Scientist: The target is the flagellar assembly factor FliW from Paenibacillus: MISRQFSFKGSILGFEDFDAFDLKEIEGTSFYQLEALDNSEIKFVVINPFDWKNDYSFILDNSCKEGLKLNDPNDALVMNIVTIKDPFTSSTVNYAAPLVMNVDNGLAMQFVIQDNKTYSSKTPLFDAVKEGGE

The starting binder is a nanobody: QVQLVESGGGVVQAGGSLRLSCAASGSTDIILVMAWYRQAPGNVRRLVAAIGDDGIVLNYEDSVRGRFTISRDNAENTVSLQMNSLKPEDTAIYYCNVLLFDRNRGSLESSWGQGTQVTVSS

Computed backbone of the complex, before any changes:
Amino acid sequence: MISRQFSFKGSILGFEDFDAFDLKEIEGTSFYQLEALDNSEIKFVVINPFDWKNDYSFILDNSCKEGLKLNDPNDALVMNIVTIKDPFTSSTVNYAAPLVMNVDNGLAMQFVIQDNKTYSSKTPLFDAVKEGGE
Amino acid sequence: QVQLVESGGGVVQAGGSLRLSCAASGSTDIILVMAWYRQAPGNVRRLVAAIGDDGIVLNYEDSVRGRFTISRDNAENTVSLQMNSLKPEDTAIYYCNVLLFDRNRGSLESSWGQGTQVTVSS
């Protein structure tokens, strides 16, 4: 099980009191968990969006690149927060505000995509038009 | 801690049928997804089929669509895979998998069965 720590410096909207998070892969699945180091009750289910929506893309603005000290695009790890619902098939993903992490230095932030017309903060996790989706 | 018990594997002639079953026990967590994976010799483990907690099928591998049917019994916490029109390329170890959600802790976990061998002879 792979685990990485990232400093968000209060940038996760609604959770500004929390800085350091542990990102943990759930082995054998497409899901990850992001958990605050100083409060285990603060945690998020996240996904790698490129595995779920193959055309997902956005432009990372210069202030985000500078804040993350992101000089090599290969250092960028992108994750999106999932809201688990009942039933599970009604769960949603926030594609409008990805989490962007620099795997080289451990800096991270929640980035709000400037073009709001393309992605919703409550996109169905399961694509109704995609046959055989996960 | 959840325990998964698989059954139904075996040897069958091409064109035959088998039904795999997997029962989950010991969990207080919500079982969001029940799934079957398979691993052929020399290959990585790959998803075969998955079904959500509302009985809606989430996925079938393309090569098994129309031949395999996944189903789930929430009262018994059991997932089944009906495998019809079996082919030699279906030969693999089949693994049961569950995705668990602990509402009290807000955490996801997965658990795996030990695997059951399916062998399809020509």

Which site are we looking at?

Colleague: With both chains numbered sequentially, it includes FliW's strand residues Gln33 and Lys43 to Val45, and loops around Phe31 and Phe88. All structures and binding changes here are computed predictions, not observations. The starting nanobody has no reliable pose.

Scientist: What does the first round, F101Y+S110T in CDR3, do?

Colleague: Predicted binding is essentially unchanged. Adding a ring hydroxyl and a methyl leaves the pose unresolved, so the start remains the incumbent, our best design so far.

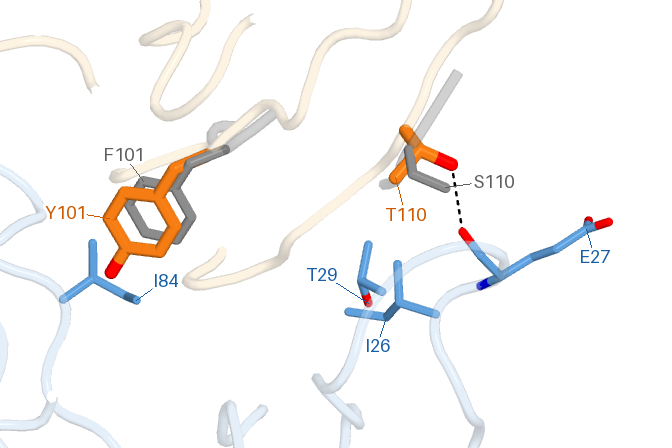
F101Y+S110T with FliW's Ile26, Glu27, Thr29 and Ile84, old side chains in gray, new in orange and target residues in blue. Here and below, any dashes link polar atoms that lie close in one sampled model; the text follows the consensus of the predictions, so the two can differ.

Scientist: And L108W, also in CDR3?

Colleague: It ranks lower. Tryptophan is much bulkier than leucine, but neither design docks convincingly, so contacts offer no explanation.

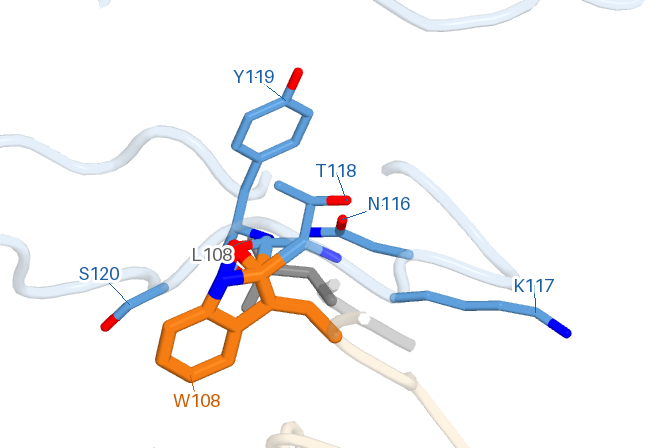
L108W with FliW's Asn116 to Ser120, the old binder overlaid on the new pose.

Scientist: What about L108I+E109V?

Colleague: A predicted loss. Both new CDR3 side chains branch near the backbone and a negative charge disappears, but the placement stays uncertain.

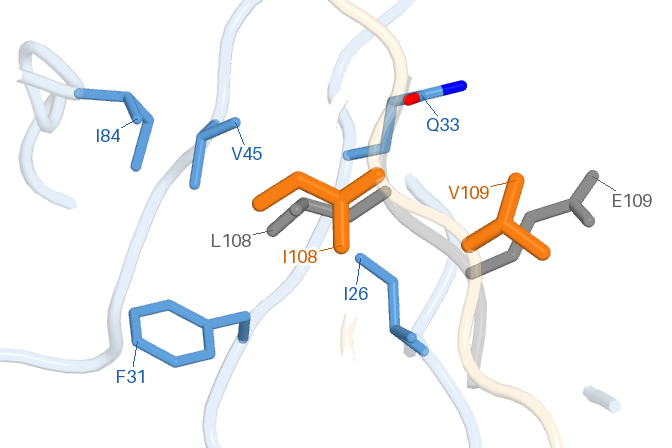
L108I+E109V with FliW's Ile26, Phe31, Gln33 and Val45.

Scientist: F101L+S107L, in the same loop?

Colleague: It ranks about level. Leucines replace an aromatic ring and a small polar group without settling the pose.

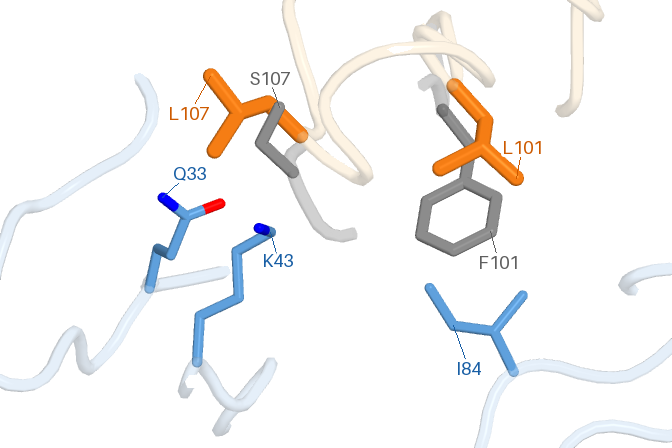
F101L+S107L with FliW's Gln33, Lys43 and Ile84.

Scientist: How about V33L in CDR1 with D54I in CDR2?

Colleague: V33L+D54I is computed to be unfavorable. Both substitutions add hydrophobic surface, yet no dependable interface appears.

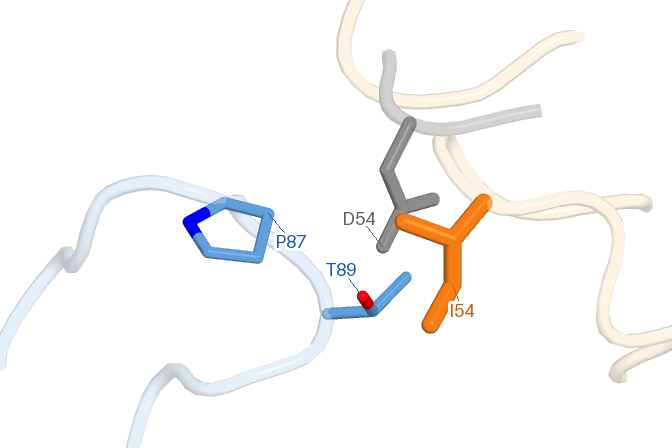
D54I with FliW's Pro87 and Thr89.

Scientist: And N59G in CDR2?

Colleague: No appreciable predicted change. Removing the amide side chain leaves the docking unresolved.

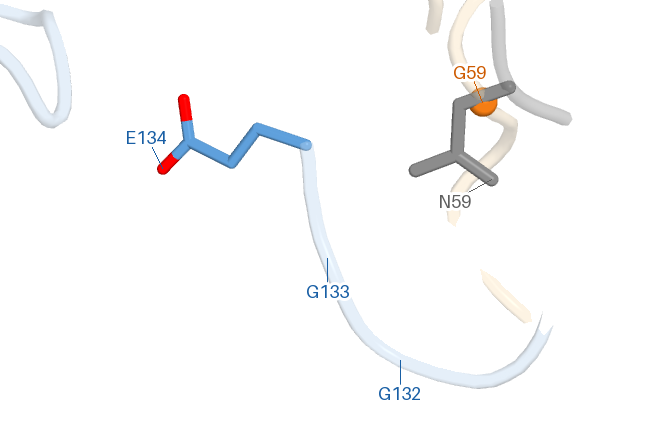
N59G with FliW's Gly132 to Glu134.

Scientist: What comes of D54H+L58I+L99T+G106A, across CDR2 and CDR3?

Colleague: Predicted binding is weaker. It removes an acid, reshapes one leucine, makes another polar and restricts a glycine. With no trustworthy pose, I can't separate those effects.

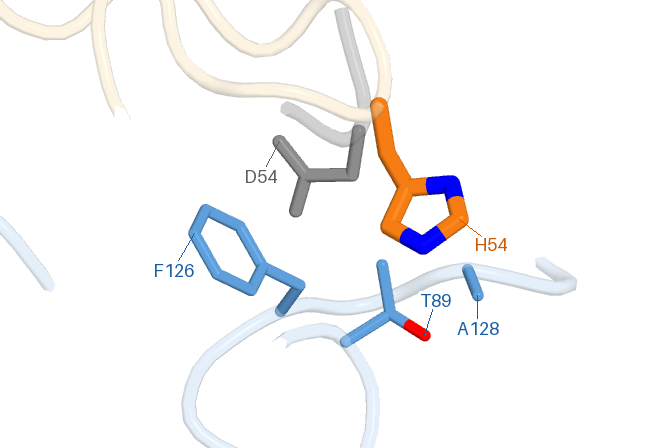
D54H with FliW's Thr89, Phe126 and Ala128, the old binder overlaid on the new pose.

Scientist: L32V+L108T, in CDR1 and CDR3?

Colleague: That ranks lower. Shortening both leucines removes hydrophobic surface, though there are no reliable contacts to compare.

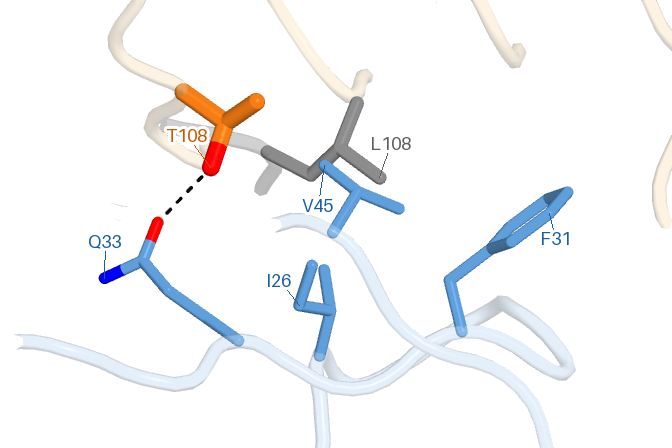
L108T with FliW's Ile26, Phe31, Gln33 and Val45.

Scientist: And D54Q+I56A+L58N+L99F?

Colleague: A predicted loss. CDR2 gives up an acid and two hydrophobic side chains, CDR3 gains a ring, and the pose remains doubtful.

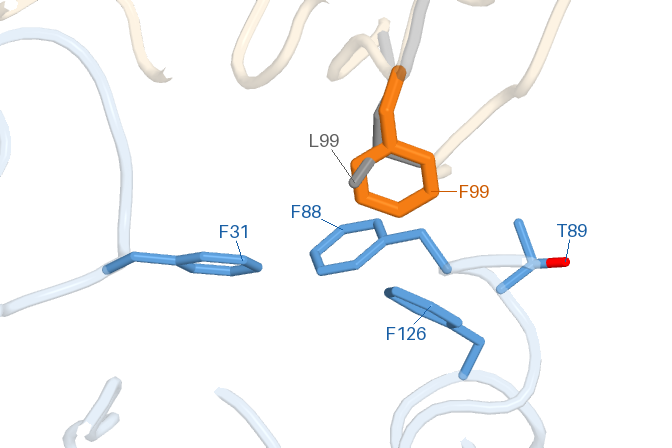
L99F with FliW's Phe31, Phe88, Thr89 and Phe126, the old binder overlaid on the new pose.

Scientist: What about D54G+L108I?

Colleague: It is computed to be unfavorable, again without a settled pose. Every variant replacing the binder's Asp54 or Leu108 has ranked lower, though only L108W tests either alone. The start is still the incumbent.

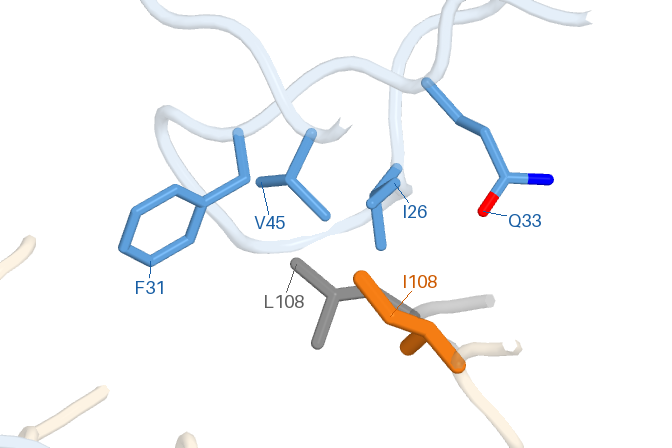
L108I with FliW's Ile26, Phe31, Gln33 and Val45.

Scientist: What does I30R do in CDR1?

Colleague: It gives a predicted gain and becomes the incumbent. A credible pose now appears, with the binder's Arg30 hydrogen-bonding to the backbone of FliW's Lys85 and resting against Asp86. Arginine offers reach, hydrogen-bond donors and a positive charge beside that acid, which plausibly anchors the loop as isoleucine could not.

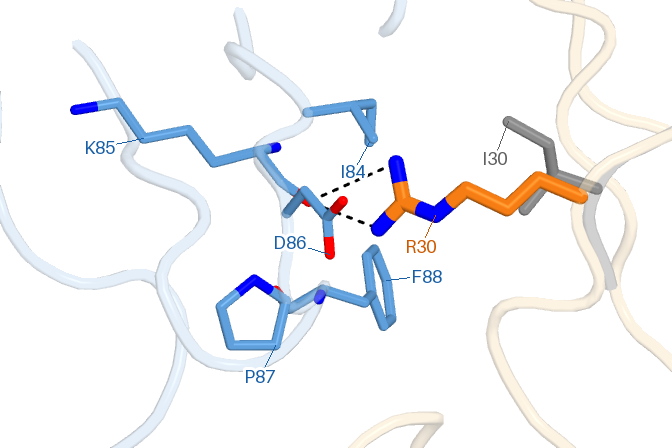
I30R with FliW's Ile84 to Phe88.

Scientist: On that background, G106N+S107A in CDR3?

Colleague: It ranks higher, and both substitutions carry forward. The binder's Gly106 only brushed FliW's Gln33 and Lys43, whereas Asn106 hydrogen-bonds to the Lys43 backbone. Ala107 grazes those same residues, as serine did. Elsewhere, the binder's Arg105 loses its backbone hydrogen bond to Lys43, and its Leu58 gains packing against FliW's Phe88. An amide suits exposed strand backbone, but its contribution isn't isolated.

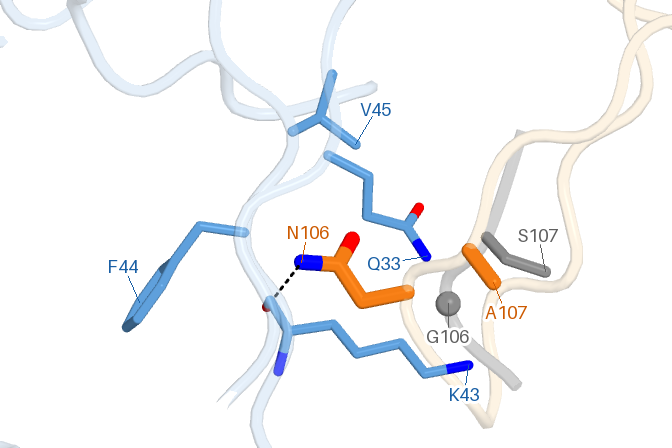
G106N+S107A with FliW's Gln33 and Lys43 to Val45.

Scientist: And D53L+N106Y, in CDR2 and CDR3?

Colleague: A large predicted loss, and the pose is no longer reliable. The binder's Asp53 sat near the like charge of FliW's Asp86, but it also lay against Phe88 and hydrogen-bonded to its backbone. Leucine removes the repulsion along with any side-chain hydrogen bonding, while tyrosine replaces the amide that reached FliW's Lys43. Either could be responsible.

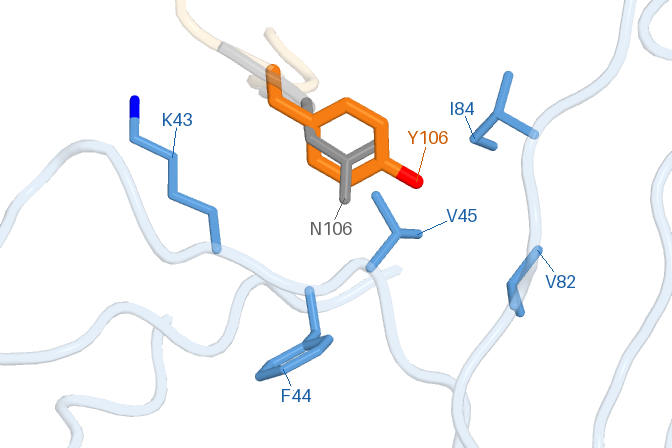
N106Y with FliW's Lys43 to Val45, Val82 and Ile84.

Scientist: How does F101Y+N104R+R105F+S110T fare in CDR3?

Colleague: Predicted binding is stronger, making this the incumbent. The binder's Phe105 packs against FliW's Glu41, where arginine only skimmed Lys43. Tyr101 keeps phenylalanine's contact with FliW's Ile84, and position 104 has no lasting contact either way. Thr110 gives up serine's hydrogen bond to the target's Glu27 backbone, touching that loop only lightly, and the binder's Trp112 leaves FliW's Gly28.

Scientist: So is Phe105 responsible?

Colleague: Its added packing is a plausible reason, but nothing isolates it. F101Y+S110T was neutral earlier, though in a binder without a settled pose.

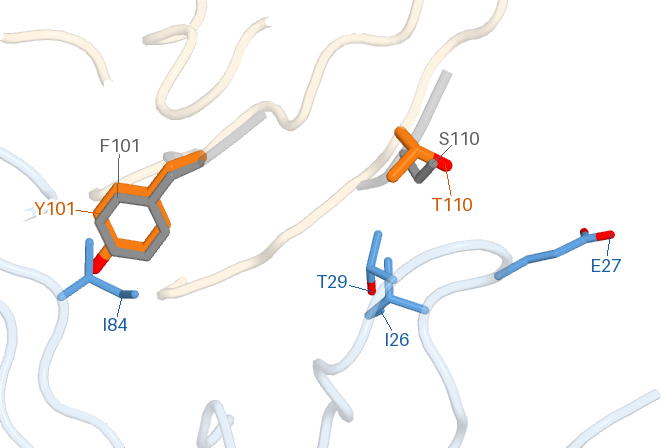
F101Y+S110T with FliW's Ile26, Glu27, Thr29 and Ile84.

Scientist: What about R30Q+L58D+N59L+F105Y, spanning all three CDRs?

Colleague: It ranks far lower. The binder's Arg30 had a salt bridge and packing with FliW's Asp86, plus the Lys85 backbone bond; neutral glutamine holds no stable contact. Asp58 loses leucine's packing against the target's Phe88 and Phe126. Leu59 rests on FliW's Glu134, where asparagine grazed Gly132, and Tyr105 stays against Glu41. Losing the charge pair and the hydrophobic contacts probably outweighs that new packing.

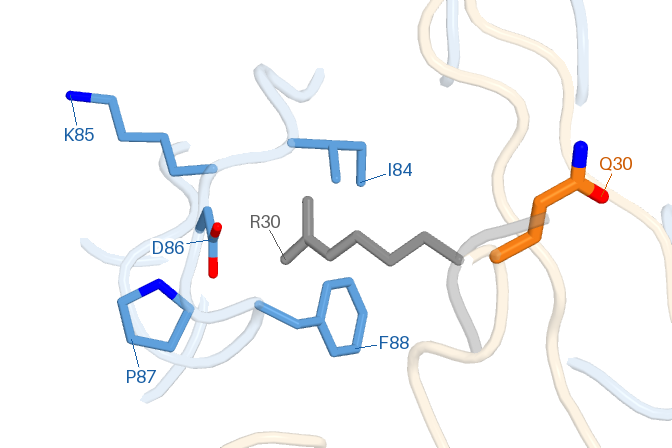
R30Q with FliW's Ile84 to Phe88.

Scientist: And L32I+L58Y, in CDR1 and CDR2?

Colleague: It is computed to be unfavorable. The binder's Ile32 keeps FliW's Phe88 but loses Ile84. Tyr58 adds the target's Thr89 to Phe88 and Phe126, and the binder's Trp112 regains Gly28. However, Arg30 loses its hold on FliW's Lys85 and Asp86. Reshaping these hydrophobic side chains may displace that anchor.

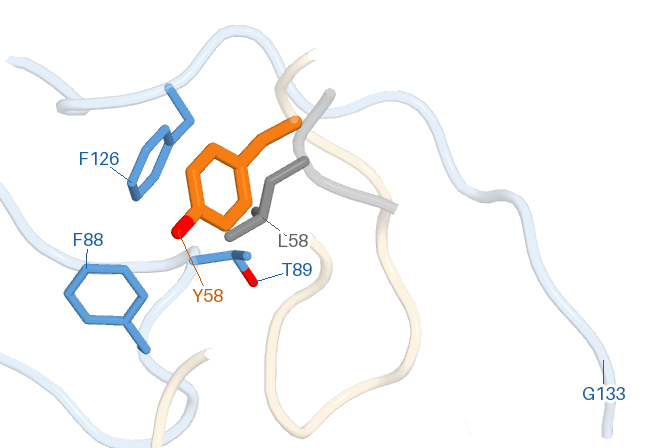
L58Y with FliW's Phe88, Thr89, Phe126 and Gly133.

Scientist: G52A+E109S, in CDR2 and CDR3?

Colleague: A predicted gain, so both join the incumbent. The binder's Ala52 lightly touches FliW's Phe88 and Thr89, where glycine made no lasting contact, while its Leu58 slips off Phe88. Position 109 has no persistent contact before or after. Alanine might stiffen CDR2, and shedding a negative charge might suit this acidic site, but the contacts don't account for the result.

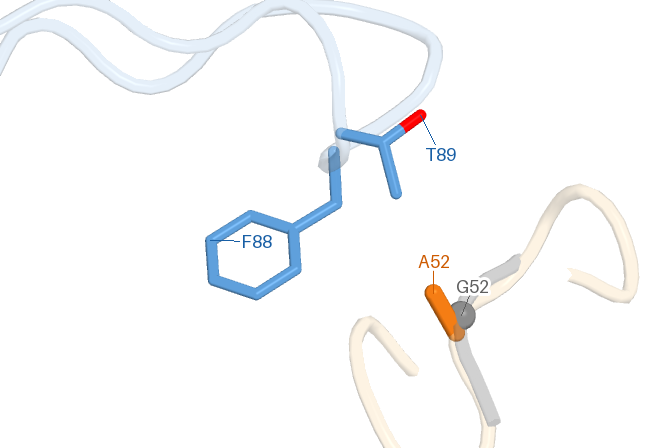
G52A with FliW's Phe88 and Thr89.

Scientist: And I56V in CDR2?

Colleague: It ranks about the same, so the incumbent stays. Valine lies against FliW's Thr89 just as isoleucine does, suggesting the extra carbon matters little.

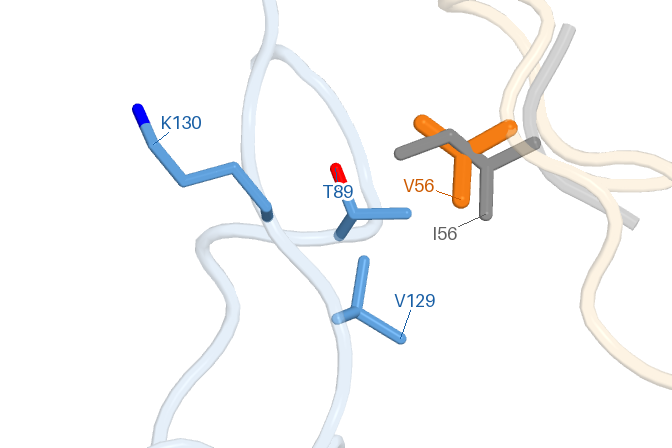
I56V with FliW's Thr89, Val129 and Lys130.

Scientist: Which design is best overall?

Colleague: The one carrying I30R+G52A+F101Y+N104R+R105F+G106N+S107A+E109S+S110T. It ranks far above the start and has a confidently predicted interface.

Its sequence is: QVQLVESGGGVVQAGGSLRLSCAASGSTDRILVMAWYRQAPGNVRRLVAAIADDGIVLNYEDSVRGRFTISRDNAENTVSLQMNSLKPEDTAIYYCNVLLYDRRFNALSTSWGQGTQVTVSS

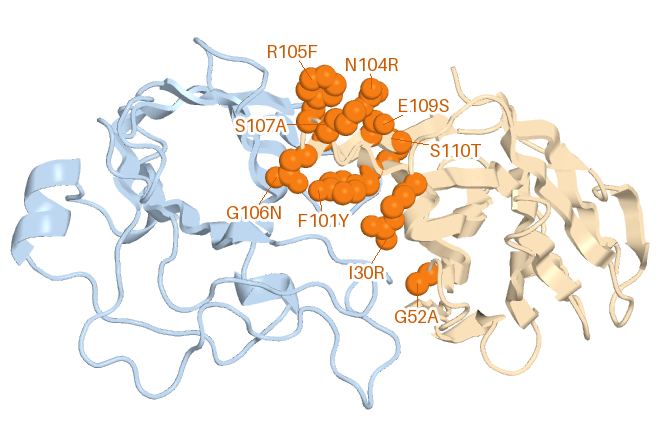
The final complex, with FliW in pale blue, the nanobody in pale orange and side chains differing from the start as orange spheres.

Scientist: What does FliW want from a binder?

Colleague: The predictions favor a long, positive side chain at binder position 30, reaching FliW's Lys85 backbone and Asp86. That is the one gain traced to a single substitution. The same target loop takes hydrophobic packing from Leu32 and Val33 on Phe88, and from Leu32 and Tyr101 on Ile84. It also takes short polar partners, with the binder's Asp53 bonding to the Phe88 backbone and Asp54 to Thr89. Isoleucine or valine serves at binder position 56, and Leu58 covers FliW's Phe126.

In CDR3, the favored design sets Leu99 against FliW's Phe31, and Leu108 against Ile26, Phe31 and Val45. It has an aromatic ring at 105 beside the target's Glu41, and an amide at 106 for the Lys43 backbone. The backbones of binder residues 106 and 108 bond to FliW's Gln33. From the framework, Tyr37 bonds to the target's Gly28 backbone and Arg65 pairs with Glu131.

Scientist: And what should a binder avoid?

Colleague: The predictions disfavor tryptophan at binder position 108. Less certainly, since these came in combinations, they disfavor other replacements of Leu108, changing Leu32, Asp54 or Leu58, neutralizing Arg30, and putting bulky, less polar residues at 53 and 106. Above all, they argue against extra packing that comes at the cost of Arg30's hold on FliW.